# Antibody Fv design against the LexA repressor DNA-binding domain-containing protein

Target sequence: MNIRGDHLTEREERILKCIREVIAERGEAPTIREIGRSVGLSSLSSVAYHLEQMEQLAVIRHAER

Starting Fv, numbered sequentially along each chain: VH: QVQLVQSGAEVKKPGSSVKVSCKASGGIVSNLVLSWVRQAPGQGLEWMGWIVAGNGSTNYAQKFQGRVIITADESSNTAYMELNSLKSEDTAVYYCAKTLEERSDLWVVFDAGALDIWGQGTMVTVSS VL: DIVLTQTPLSLPVSLGDQASISCRSSQSLVSSVGENYLHWYLQKPGQSPKLLIYKASNRFSGVPDRFSGSGSGTDFTLKISRVEAEDLGVYFCSQSDFYKTATFGAGTKLELK

All structures and effects described here are predictions, and none rests on a binding measurement.

## Round 1

Heavy-chain V108Y replaces a CDR-H3 valine that lies against target R61 and A63 and shares a backbone hydrogen bond with R61. The variant scores far below the starting design and is dropped. No reliable binding pose emerges, possibly because the ring cannot fit where the backbones meet.

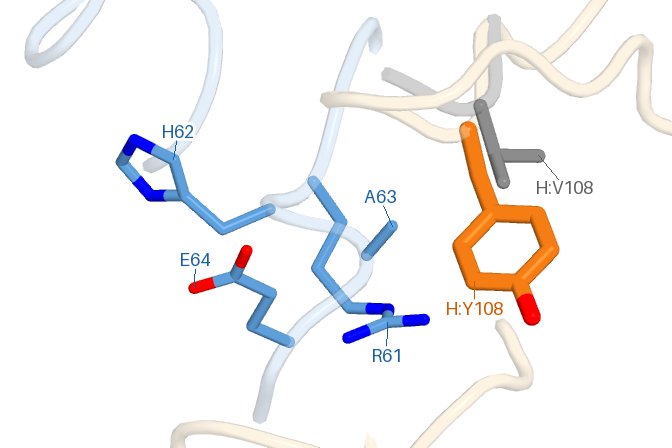
Heavy-chain V108Y beside target R61, H62, A63 and E64, with the old side chain gray, the new one orange and target residues blue. The close-ups each come from a single predicted structure, whose polar contacts are dashed; the text counts only contacts that most of the models share.

## Round 2

Heavy-chain N31D alters a CDR-H1 residue that rests on target R61 and hydrogen-bonds to it through the backbone. Predicted affinity decreases, so the starting design stays. The pose is uncertain, though repulsion from nearby target E64 is a plausible cause.

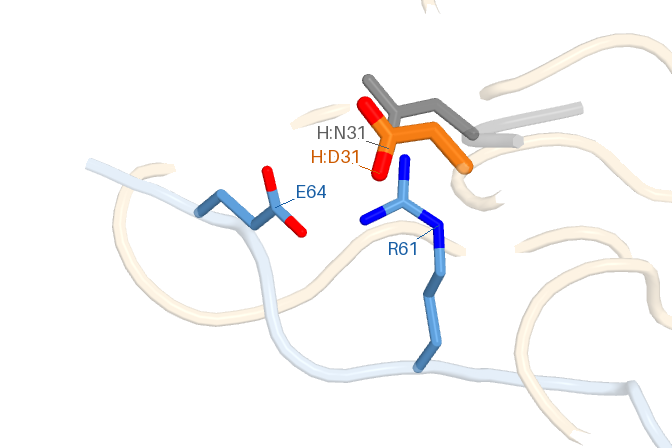
Heavy-chain N31D with target R61 and E64.

## Round 3

Light-chain K100G removes a CDR-L3 side chain that touches target D6. The calculation is essentially indifferent, and the lysine is retained. Glycine makes no lasting contact, suggesting that this one contributes little.

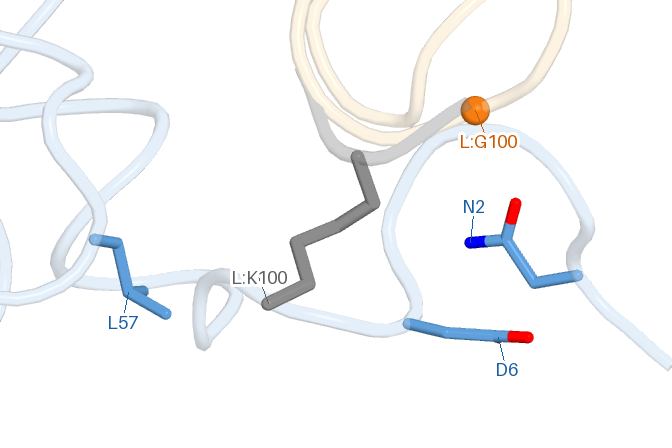
Light-chain K100G with target N2, D6 and L57.

## Round 4

Heavy-chain S104T/D105M accompanies light-chain Y37F/Y99H. On the target, the serine sits against I23, E28 and A29, and the aspartate bonds to the A29 backbone near like-charged E28. Light-chain Y37 grazes target R20, while Y99 covers target L8 and V59.

The set is strongly disfavored by the calculation and discarded. Without a dependable pose, no single substitution can be blamed.

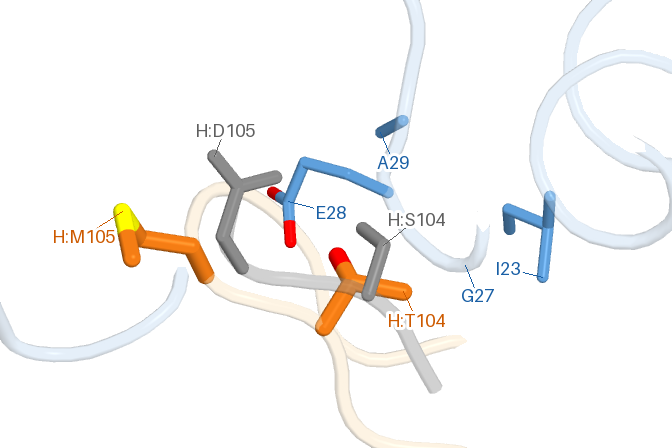
Heavy-chain S104T/D105M with target I23, G27, E28 and A29.

## Round 5

Heavy-chain E102Y changes a CDR-H3 glutamate that only brushes target R20 and I23. The modelled interface improves, and this becomes the working design. Tyrosine lies across target R20, I23 and A24, so a broad ring probably suits this helix face better than a carboxylate. Heavy-chain V109 also gains target L16 and I19, while heavy-chain D105 loses its like-charge contact with target E28.

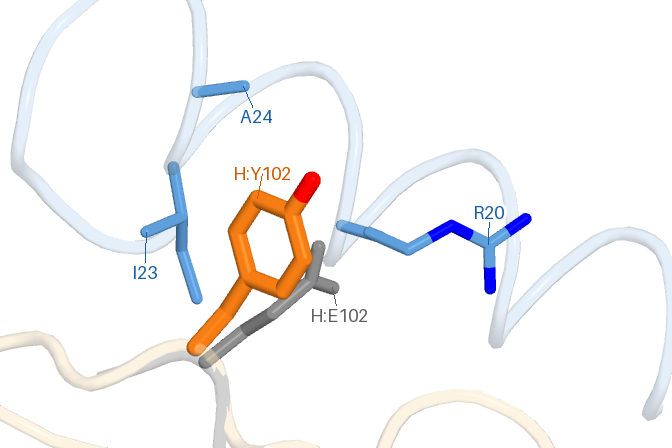
Heavy-chain E102Y with target R20, I23 and A24.

## Round 6

Heavy-chain N31Y/V33L changes CDR-H1, where the asparagine now only skims target R61 and E64 and the valine has no stable contact. The pair scores above the working design and is carried forward. Tyrosine makes the backbone hydrogen bond to target R61 and leans on E64, while leucine just reaches target A58. Added surface contact may explain the gain, but the substitutions are not separated.

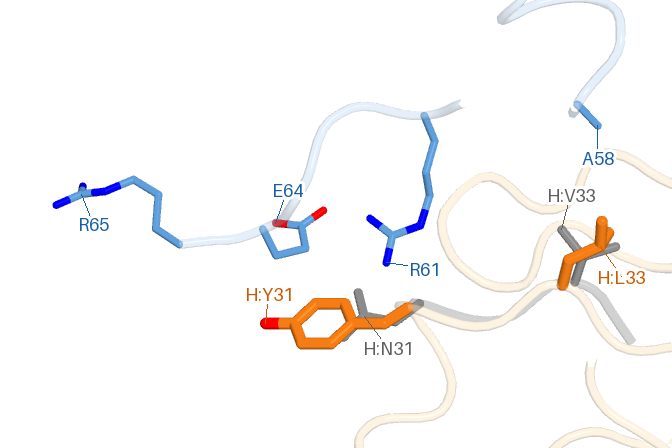
Heavy-chain N31Y/V33L with target A58, R61, E64 and R65.

## Round 7

Heavy-chain N55L/A112I is combined with light-chain Y99N. Neither heavy-chain residue holds a steady contact, whereas the tyrosine touches target D6, H7, L8, L57 and V59.

Predicted affinity increases, and all three enter the working design. The CDR-H2 leucine meets target E55, A58 and R61, and the isoleucine meets target R20. Asparagine covers less than tyrosine but hydrogen-bonds to the target D6 backbone. The new nonpolar packing may drive the gain, although individual shares are unknown.

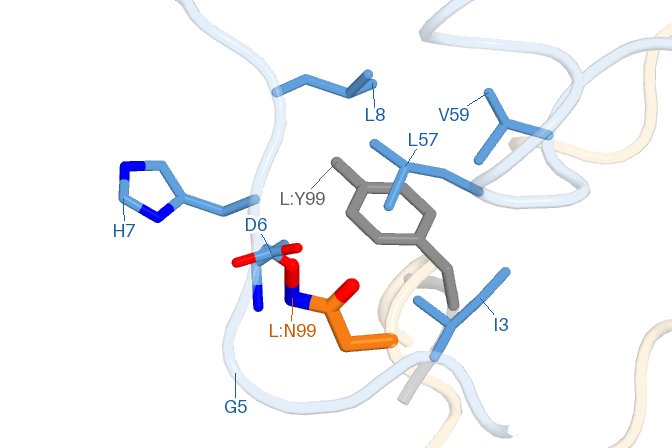
Light-chain Y99N with target I3, G5, D6, H7, L8, L57 and V59.

## Round 8

Heavy-chain Y31K comes with light-chain D97G. The tyrosine contacts target R61 and E64, and the aspartate has no persistent partner. The variant scores about level with the working design and is not adopted. Lysine preserves the backbone bond to target R61 and forms a salt bridge with E64, but heavy-chain R103 loses its own bridge to that glutamate, so the effects may cancel. Glycine stays clear of the target.

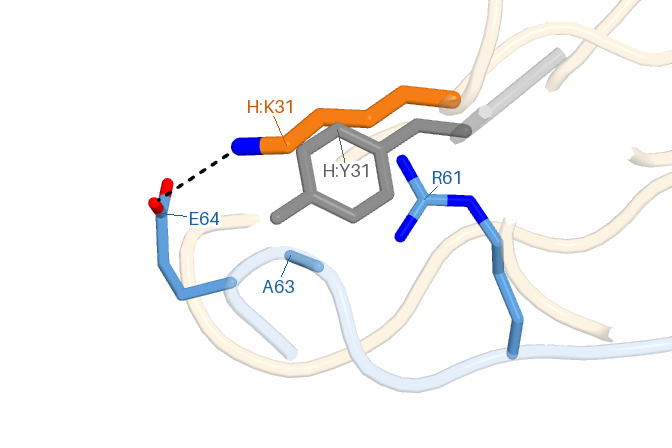
Heavy-chain Y31K with target R61, A63 and E64.

## Round 9

In heavy-chain S57F/Y102W/V109L/F110M, the original serine grazes target Q56, the tyrosine touches target R20, and the valine sits among target I19, R20 and I60. The phenylalanine lies along target V59 and R61, with a backbone bond to V59.

The modelled interface deteriorates, and the set is rejected. The replacements largely keep or extend those contacts, but heavy-chain L55 loses target A58 and R61, and heavy-chain S104 loses target E28. With hydrogen bonds gained elsewhere, the contacts give no clear explanation.

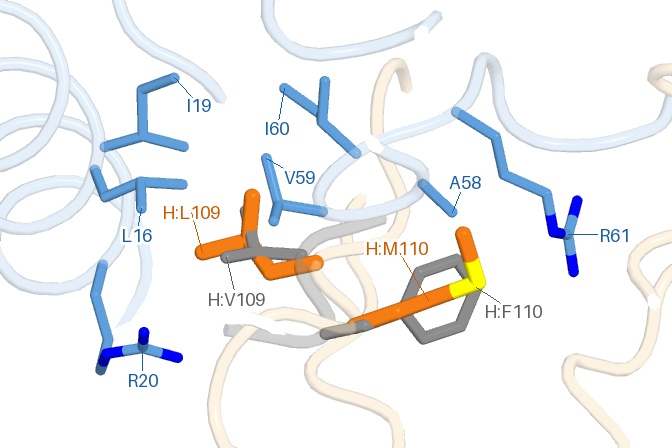
Heavy-chain V109L/F110M with target L16, I19, R20, A58, V59, I60 and R61.

## Round 10

Heavy-chain L55K/S104N/V109P/F110I replaces the leucine on target E55, A58 and R61, the serine on target I23, E28 and A29, and the pair spanning target I19, R20 and V59 to R61.

Predicted affinity decreases sharply, and the working design stands. The pose shifts: lysine retains only target E55, and asparagine leaves its site to graze target R65, although proline and isoleucine stay engaged. Heavy-chain Y102 loses target R20. Disruption of the CDR-H3 fit is a likely cause.

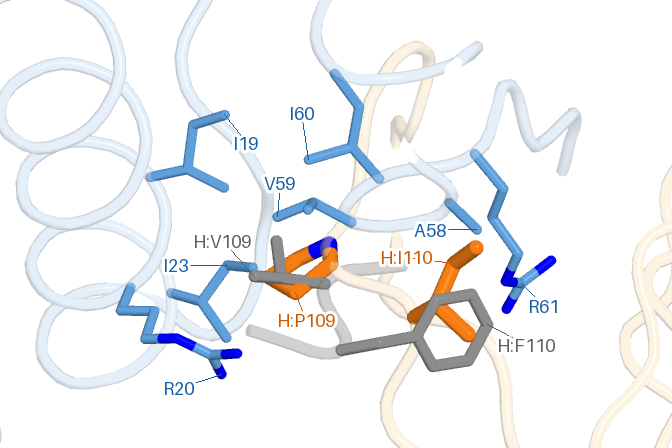
Heavy-chain V109P/F110I with target I19, R20, I23, A58, V59, I60 and R61.

## Round 11

Heavy-chain Y31K/L33R/L100R joins light-chain S32V. The tyrosine touches target R61 and E64, heavy-chain L33 brushes target A58, and L100 has no regular partner. The CDR-L1 serine touches target E10 and hydrogen-bonds to E13.

The calculation favors the combination, which becomes the working design. Heavy-chain R33 hydrogen-bonds to the target A58 backbone, and heavy-chain V52 and F110 gain contact with that alanine. Lysine keeps the backbone bond to target R61 despite their like charges, heavy-chain R100 makes no steady contact, and light-chain V32 rests on target E10 and E13. Since Y31K brought no net gain in round 8, the others may matter more.

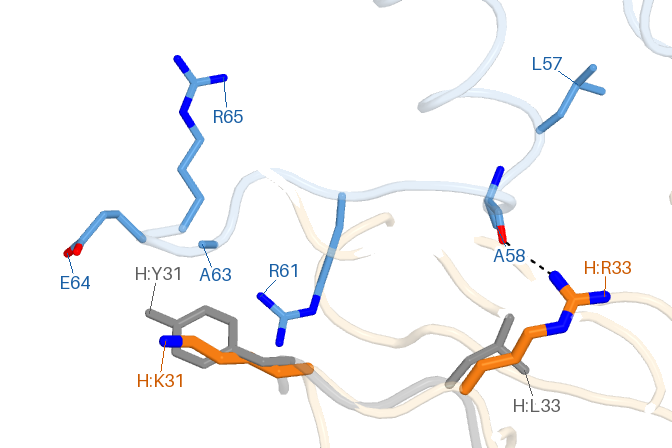
Heavy-chain Y31K/L33R with target L57, A58, R61, A63, E64 and R65.

## Round 12

Heavy-chain F110L is paired with light-chain N99F. The phenylalanine spans target A58 to R61, while the asparagine touches target D6 and H7 and bonds to the D6 backbone.

This variant scores below the working design and is set aside. Leucine keeps the backbone bond to target V59 but packs only against R61. The new light-chain ring reaches target R4, H7, L8 and V59 but cannot replace the D6 bond. Either loss could be responsible.

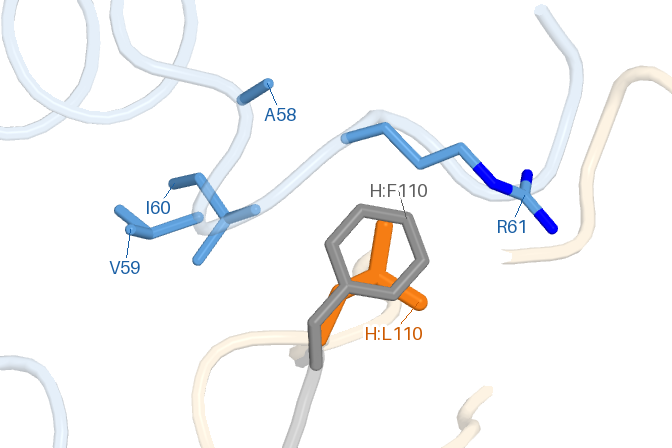
Heavy-chain F110L with target A58, V59, I60 and R61.

## Round 13

Heavy-chain S104A/V109A/F110S comes with the light-chain reversion V32S. The heavy-chain serine contacts target I23, E28 and A29, the valine target L16, I19, R20 and I60, and the phenylalanine target A58 to R61. Light-chain V32 touches target E10 and E13.

The modelled interface deteriorates greatly, and nothing is kept. Heavy-chain A104 holds its contacts and light-chain S32 regains its hydrogen bonds, but heavy-chain A109 scarcely reaches its neighbors and S110 retains only target V59. Lost hydrophobic bulk is the likeliest explanation.

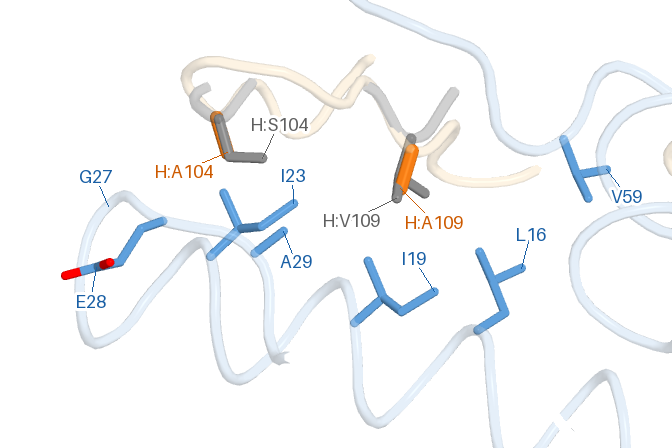
Heavy-chain S104A/V109A with target L16, I19, I23, G27, E28, A29 and V59.

## Round 14

Heavy-chain L106V accompanies light-chain N99K. The leucine touches target A29 and pairs with the A63 backbone, and the asparagine engages target D6 and H7. Predicted affinity barely moves, leaving the working design in place. Valine reproduces leucine's contacts, while lysine trades the bond to target D6 for one to H7, apparently an even exchange.

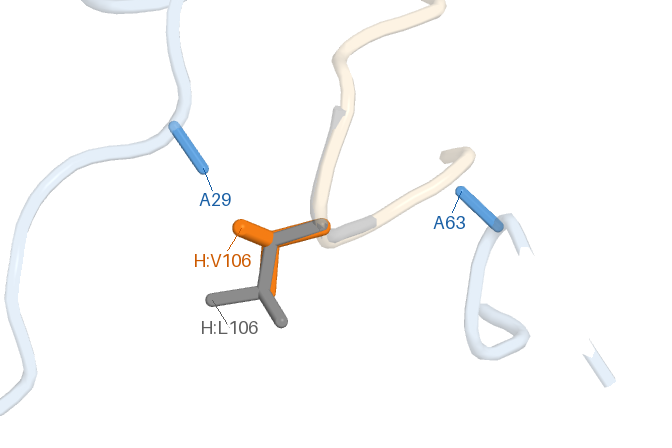
Heavy-chain L106V with target A29 and A63.

## Round 15

Heavy-chain S104N alone changes the serine nestled against target I23, E28 and A29. The calculation strongly disfavors it, and serine stays. Asparagine touches the same residues, so the contacts do not explain the drop. The site may demand a close fit of both size and polarity.

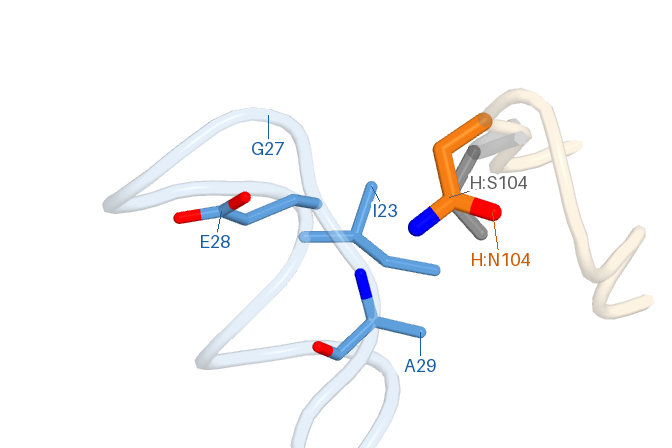
Heavy-chain S104N with target I23, G27, E28 and A29.

## What the predictions favor

The best design comes from round 11 and scores far above the start, with a confidently modelled interface. It carries heavy-chain N31K/V33R/N55L/L100R/E102Y/A112I and light-chain S32V/Y99N.

Final sequence: VH: QVQLVQSGAEVKKPGSSVKVSCKASGGIVSKLRLSWVRQAPGQGLEWMGWIVAGLGSTNYAQKFQGRVIITADESSNTAYMELNSLKSEDTAVYYCAKTREYRSDLWVVFDIGALDIWGQGTMVTVSS VL: DIVLTQTPLSLPVSLGDQASISCRSSQSLVSVVGENYLHWYLQKPGQSPKLLIYKASNRFSGVPDRFSGSGSGTDFTLKISRVEAEDLGVYFCSQSDFNKTATFGAGTKLELK

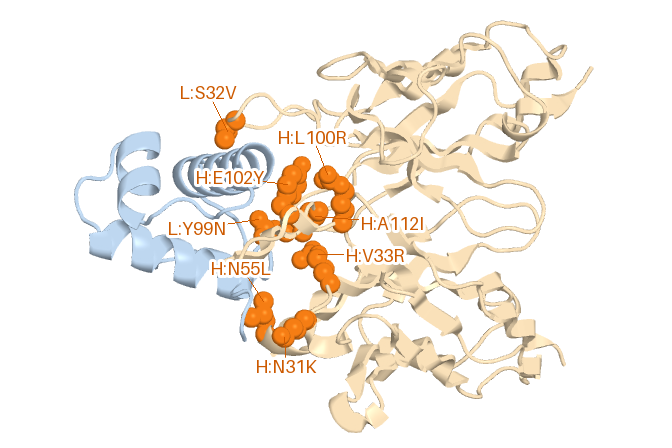
The final complex, with the target pale blue, the binder pale orange and side chains that differ from the start as orange spheres.

The predictions favor a CDR-H3 that pairs with the backbone of target V59, R61 and A63 through heavy-chain F110, V108 and L106. Nonpolar side chains support it: heavy-chain W107 against target L51 and I60 to H62, V109 against target L16, I19 and I60, and F110 along the strand. Heavy-chain 102 benefits from tyrosine over target R20, I23 and A24, and 104 does best as serine.

Around this core, favored combinations place leucine at heavy-chain 55 and a long hydrogen-bond donor at heavy-chain 33, both facing target A58. Heavy-chain 31 accepts tyrosine or lysine, and light-chain 99 and 100 tolerate some variation.

The substitutions to avoid are heavy-chain V108Y, S104N and N31D, each disfavored alone. Every variant altering heavy-chain V109 or F110 also loses ground, though always alongside other changes.